# Nanobody mutations against a YcfA-like protein

The target is a bacterial YcfA-like protein, or possibly one domain of it.

Target sequence: MGRLSNISGKQTVKIFEKFGYAVDHQTGSHIILWHESKPILSVPNHKELAPGLLRSLIRQAEITVDEFLGNK

Starting nanobody: QVQLVESGGGVVQTGDSLMLSCTVSGHPFRRSNLGWFRQTPRKQREFVAAIRWSDGDTIYGNSVKGRFTVSRDNAKNMVYLRMNSLKPEDTAVYFCAVLPNDISVGIDADFVPYWGQGTQVTVSS

Predicted complex (target, then binder):
Amino acid sequence: MGRLSNISGKQTVKIFEKFGYAVDHQTGSHIILWHESKPILSVPNHKELAPGLLRSLIRQAEITVDEFLGNK
Amino acid sequence: QVQLVESGGGVVQTGDSLMLSCTVSGHPFRRSNLGWFRQTPRKQREFVAAIRWSDGDTIYGNSVKGRFTVSRDNAKNMVYLRMNSLKPEDTAVYFCAVLPNDISVGIDADFVPYWGQGTQVTVSS
Repeated sequence: MGRLSNISGKQTVKIFEKFGYAVDHQTGSHIILWHESKPILSVPNHKELAPGLLRSLIRQAEITVDEFLGNK
Repeated sequence: QVQLVESGGGVVQTGDSLMLSCTVSGHPFRRSNLGWFRQTPRKQREFVAAIRWSDGDTIYGNSVKGRFTVSRDNAKNMVYLRMNSLKPEDTAVYFCAVLPNDISVGIDADFVPYWGQGTQVTVSS
């Protein structure tokens, strides 16, 4: 399960919304996610996110890769 | 939601020091990467300095390295920019900012999620 390839920015945003993040606004090609207690996330609105970036976002959202992928 | 309020700007002379302050609210301060940009009338906002929340590491733009120091006070929810050995070319509006998750030197201002209102610094010759 822990494969993070072929996941878009829009898919990533939808997944993080299930974990309490909200879209705050967009700046350039990035979608800004806000949470009252977790770090602000900047998600590129690309067709596919680099797996390293996605892993970093997941870590900062304080969830596991399995939890993230389980909500695709 | 996120608000940043700068203070400490003013008119000073070449060689002077100045400290800018920024109060941050509406987001957990300890989880915020924070930094400073500056802008002159006909240019894009230029990266000045940043401080990473996770380890406190600092990053500086080449034009200010060795002269400016960024720091933070988690108890007061403040970020600071101490500016030493000021030059006329440091004249600008200085903006406090929340920075993206992955801080790097030369962060593009277009991707900054939150800005303060700005404070003017003018360095006379």

The target's site spans strands (including D24, H25, H30, I32, W34 and S42), a loop from H35 to I40, and a helix carrying L53, S56, R59 and Q60, with E62 just beyond. The starting nanobody approaches mainly through CDR1 and CDR3. Numbering is sequential along each chain, not by an antibody scheme.

All structures and outcomes here are computed predictions, untested by experiment.

## 1. S54→E and F111→P

Binder S54 in CDR2 has no stable target contact, while F111 in CDR3 rests against target H30. Modeling suggests that the double mutant gains affinity, making it the current lead.

P111 keeps that contact and adds a backbone hydrogen bond to target S42. Binder D110 gains a bond to target H30, while binder Y114 leaves target I32. E54 remains unengaged, but neither mutation is tested alone.

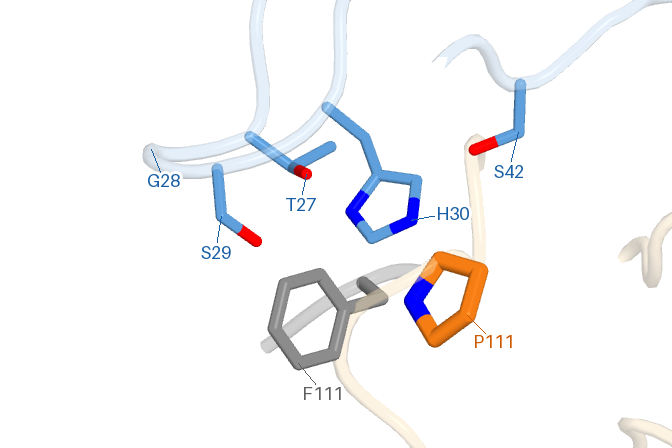
F111→P near target T27, S29, H30 and S42, with the old side chain gray, the new orange and the target blue. Only one of the repeated predictions is pictured each time, with dashes for its possible hydrogen bonds; only those that persist from model to model count as bonds in the text.

## 2. V98→L and D110→N

In CDR3, V98 grazes target I40, and D110 hydrogen-bonds to target T27, S29 and H30. With both mutations, predicted binding comes out weaker than for the current lead.

No reliable pose emerges. Either the lost charge or leucine's extra bulk could be responsible.

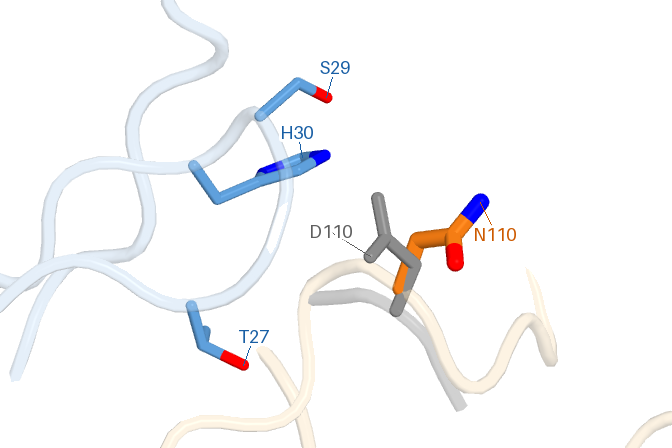
D110→N beside target T27, S29 and H30.

## 3. P113→Y

P113 in CDR3 sits against target I32 and I40, its backbone hydrogen-bonded to target H25. Versus the current lead, the mutant is predicted to bind far worse.

Its placement is uncertain. Tyrosine may be too large for this hydrophobic spot.

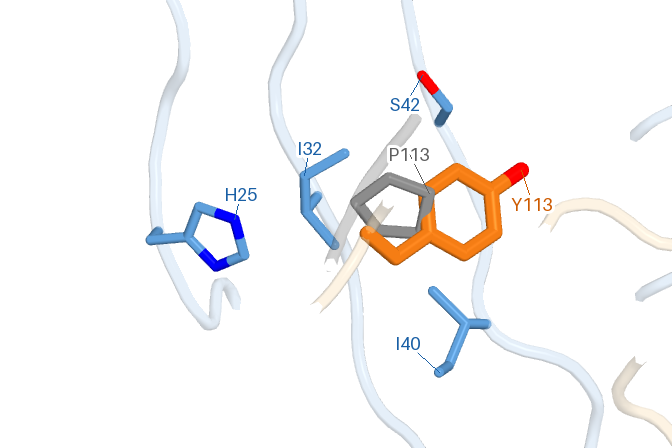
P113→Y among target H25, I32, I40 and S42.

## 4. H27→R

H27 in CDR1 touches target E36 and hydrogen-bonds to its backbone. When you put arginine here, predicted affinity falls.

R27 instead bonds to the backbone of target K38 and leans on target I40. The longer, more flexible side chain may cost more to hold in place.

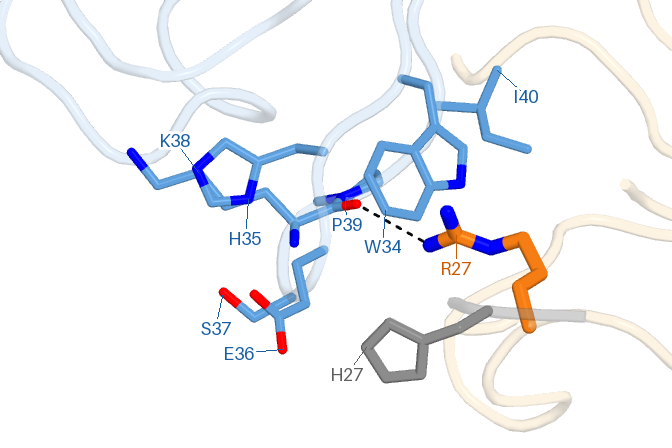
H27→R along target residues W34 to I40.

## 5. P111→T

Binder P111 contacts target H30 and bonds through its backbone to target S42. Modeling suggests that the binder loses affinity with threonine.

The bound arrangement is unresolved. Threonine may give up proline's rigidity without offering much surface in return.

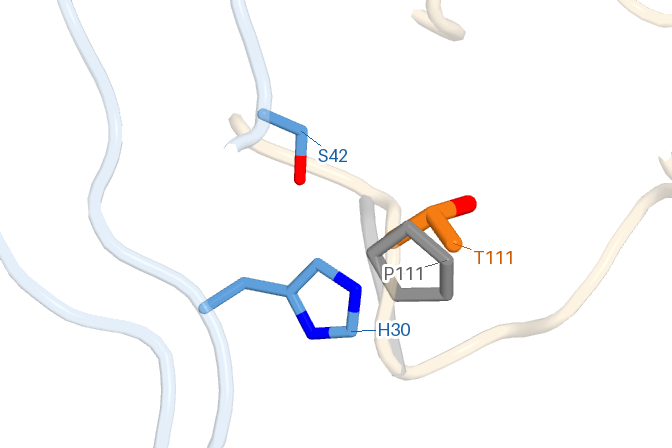
P111→T beside target H30 and S42.

## 6. D102→Q and D110→S

In CDR3, D102 brushes target S56 and Q60, while D110 bonds to target T27, S29 and H30. With these mutations, computed binding comes out weaker than for the current lead.

There is no dependable pose to inspect. Two negative charges disappear together, and either could matter.

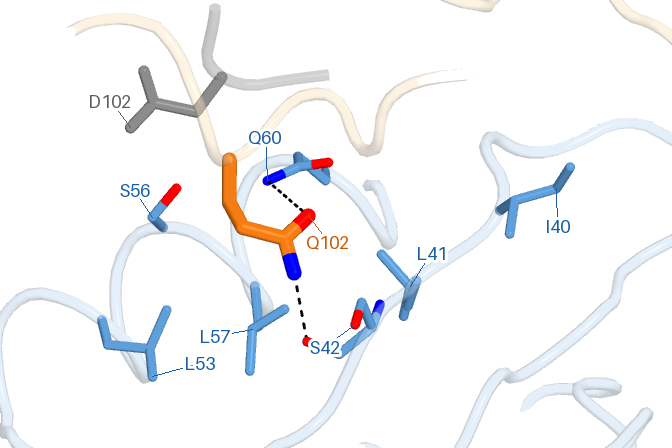
D102→Q near target L53, S56, L57 and Q60.

## 7. P113→I

Isoleucine replaces the binder proline that meets target H25, I32 and I40. Versus the current lead, this mutant binds far worse in the model.

It cannot be placed with confidence. Hydrophobicity alone seems insufficient, which points to proline's compact ring or constrained backbone.

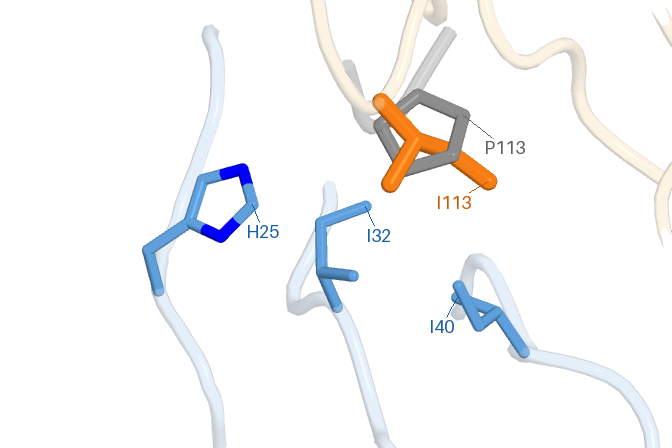
P113→I beside target H25, I32 and I40.

## 8. S32→N

S32 in CDR1 only skims target I40. When you introduce asparagine, predicted affinity rises, and this mutant becomes the current lead.

N32 nestles against target P39 and I40 and hydrogen-bonds to the latter's backbone. Binder D102 also gains a bond to target S56. The amide probably spans a gap that serine cannot.

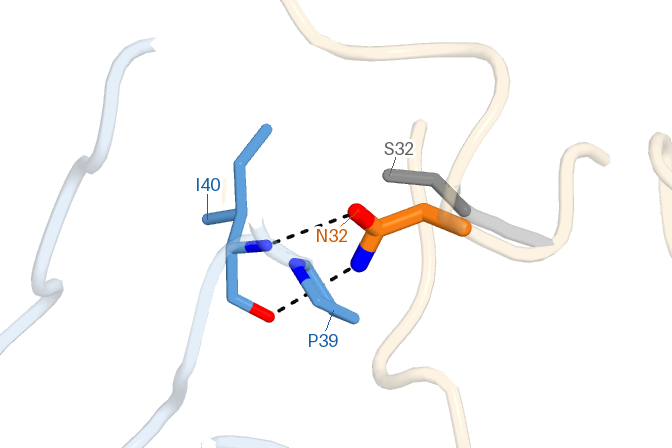
S32→N beside target P39 and I40.

## 9. P100→L and D110→V

In CDR3, P100 lightly contacts target S42, and D110 bonds to target T27, S29 and H30. Modeling suggests that the pair of mutations costs affinity.

L100 settles against target I40 and S42, but V110 has no lasting contact. The pose shifts and CDR1 contacts rearrange. The lost hydrogen bonds may outweigh the added packing, though the effects cannot be separated.

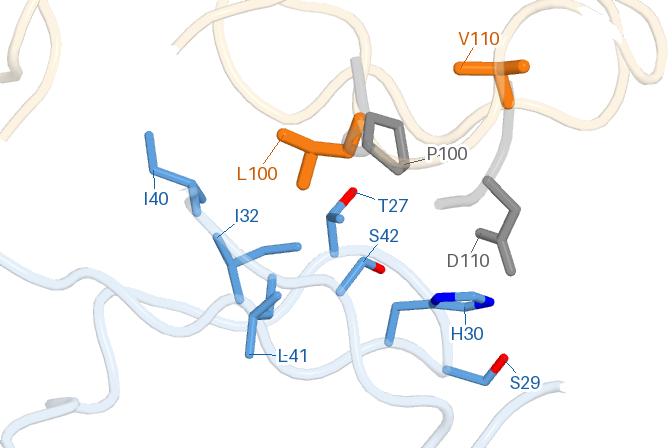
P100→L and D110→V near target T27, S29, H30, I40 and S42.

## 10. V98→K and Y114→H

Binder V98 grazes target I40. Y114, also in CDR3, hydrogen-bonds to target D24 and lies against target H25 and I40. With both mutations, predicted binding comes out far weaker than for the current lead.

No trustworthy pose results. A charge beside a hydrophobic residue, a smaller ring, or both could be to blame.

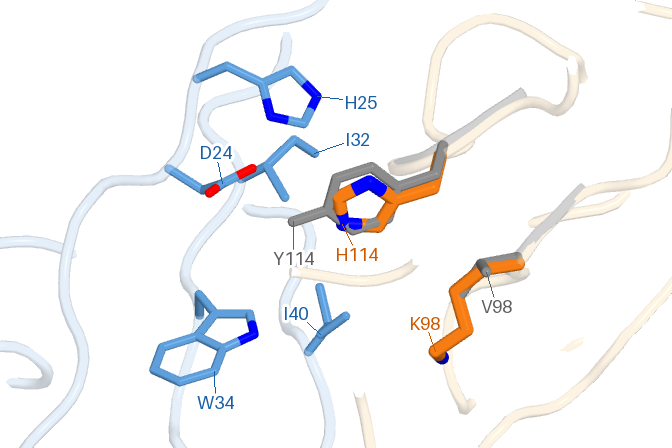
Y114→H and V98→K near target D24, H25, I32, W34 and I40.

## 11. P111→Y

Binder P111 touches target H30, with a backbone bond to target S42. Versus the current lead, the tyrosine mutant is predicted to bind far better, and takes its place.

Y111 keeps both interactions and spreads across target S42, P44 and L53. Binder Q1 and H27 gain bonds to target D24 as contacts around target W34 rearrange. The ring likely covers surface beyond the reach of proline or threonine. The original phenylalanine touches only target H30, so the hydroxyl or the other retained mutations may also matter.

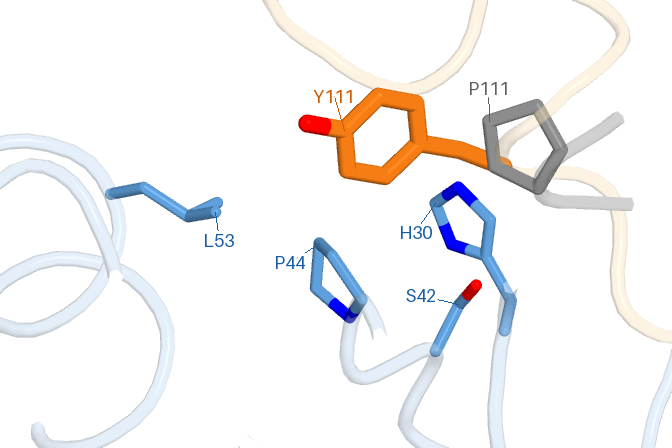
P111→Y among target H30, S42, P44 and L53.

## 12. N101→G

N101 in CDR3 lies against target P39 and Q60, its backbone bonded to the latter. When you substitute glycine, predicted affinity falls sharply.

The backbone bond survives, but the packing disappears, as do several binder contacts with target D24. Glycine may also loosen CDR3.

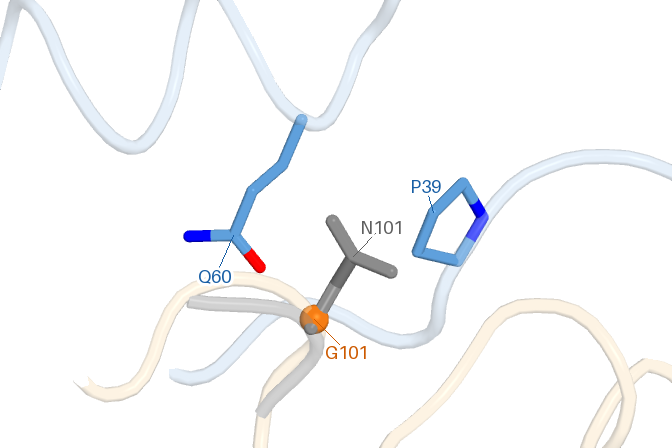
N101→G beside target P39 and Q60.

## 13. R31→I

R31 in CDR1 forms a salt bridge with target E62, bonds to the backbone of target S37, and contacts target K38 and P39. Modeling suggests a large loss of affinity with isoleucine.

I31 still touches that loop, but the salt bridge and hydrogen bond are gone. Nonpolar contact apparently cannot replace them.

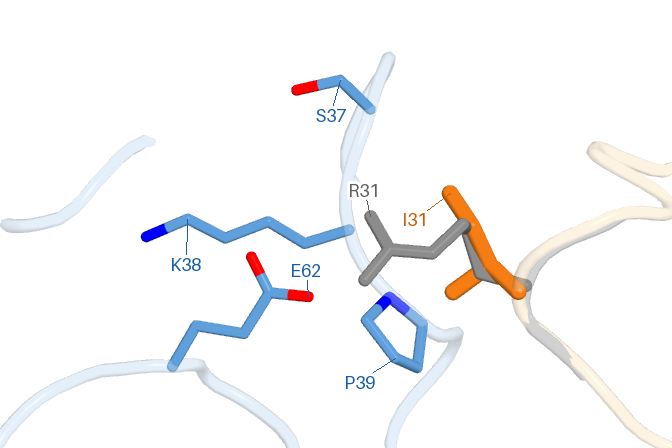
R31→I near target S37, K38, P39 and E62.

## 14. N32→R

Binder N32 fits against target P39 and I40, bonding to the I40 backbone. With arginine, computed binding comes out far weaker than for the current lead.

The model finds no convincing pose. Arginine is probably too long for this close approach.

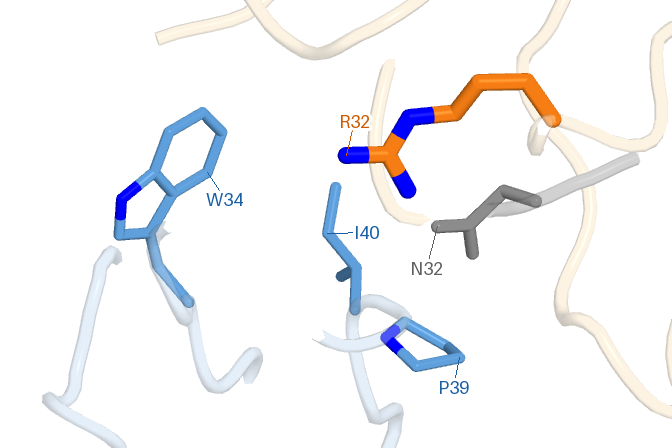
N32→R near target W34, P39 and I40.

## 15. D102→E and Y111→P

Binder D102 bonds to target S56, forms a salt bridge with target R59 and touches target Q60. Binder Y111 covers target H30, S42, P44 and L53. Versus the current lead, the double mutant is predicted to bind worse.

E102 preserves aspartate's contacts, whereas P111 keeps only target H30 and the backbone bond to target S42. Given mutant 11, losing the aromatic ring is the likelier cause.

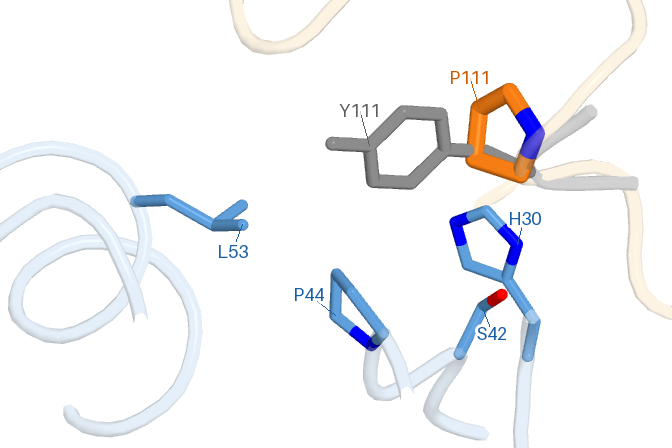
Y111→P among target H30, S42, P44 and L53.

## 16. N32→L

Binder N32 contacts target P39 and I40 and hydrogen-bonds to the target backbone. When you put in leucine, predicted affinity drops steeply.

L32 hardly reaches target I40, and the pose moves. Leucine is similar in size, so the polar amide appears to be what counts.

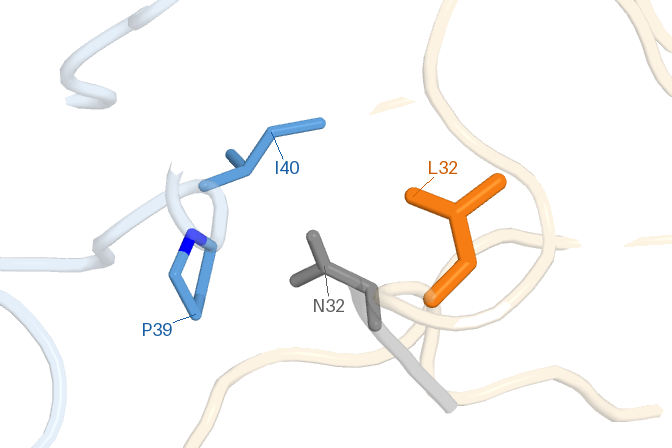
N32→L beside target P39 and I40.

## 17. F29→L

F29 in CDR1 makes only glancing contact with target I40. Modeling suggests that leucine here greatly reduces affinity.

L29 has no stable target contact, and its neighbors rearrange: binder H27 loses its bond to target D24, and binder P28 leaves target W34 and E36. Direct contacts do not explain the loss, but phenylalanine may support the shape of CDR1.

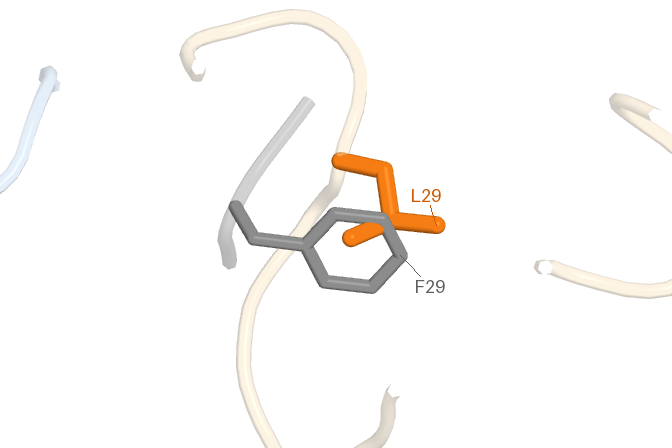
F29→L, with the old binder laid onto the new pose and no target residue close enough to draw.

## 18. P113→K

Binder P113 rests on target I32 and I40, with a backbone bond to target H25. With lysine, predicted binding comes out far weaker than for the current lead.

The pose is again uncertain. As with tyrosine and isoleucine, losing proline's shape is a likely cause, perhaps compounded by charge on a nonpolar patch.

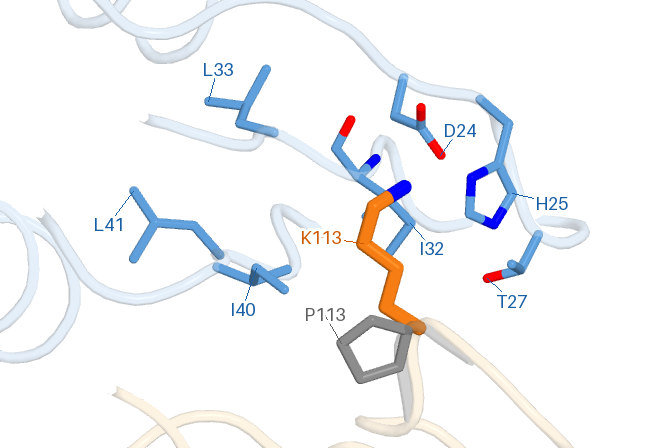
P113→K laid onto the earlier design's pose, near target H25, I32 and I40.

## The final design and what the target favors

The best design carries S32→N, S54→E and F111→Y. It is predicted to bind far better than the starting nanobody, with a confidently modeled interface.

Final sequence: QVQLVESGGGVVQTGDSLMLSCTVSGHPFRRNNLGWFRQTPRKQREFVAAIRWEDGDTIYGNSVKGRFTVSRDNAKNMVYLRMNSLKPEDTAVYFCAVLPNDISVGIDADYVPYWGQGTQVTVSS

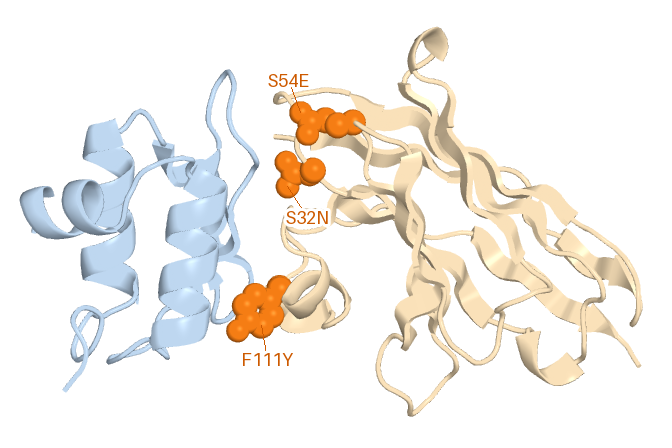
The final complex, with the target pale blue, the binder pale orange and side chains that differ from the start as orange spheres.

In CDR1, the predictions favor H27 near target D24 and W34, a positive R31 opposite target E62, and a short amide at 32 for the backbone of target I40. F29 is worth keeping despite its minimal contact.

In CDR3, they favor tyrosine at 111 over target H30, P44 and L53, proline at 113 against target I32 and I40, and asparagine at 101 against target P39 and Q60. Acidic D102 and D110 and aromatic Y114 also look useful, although each is only mutated alongside another position.

The predictions argue against replacing binder P113, putting arginine or leucine at 32, removing the side chain at 101, or trading the binder's hydrogen bonds and salt bridges for hydrophobic bulk.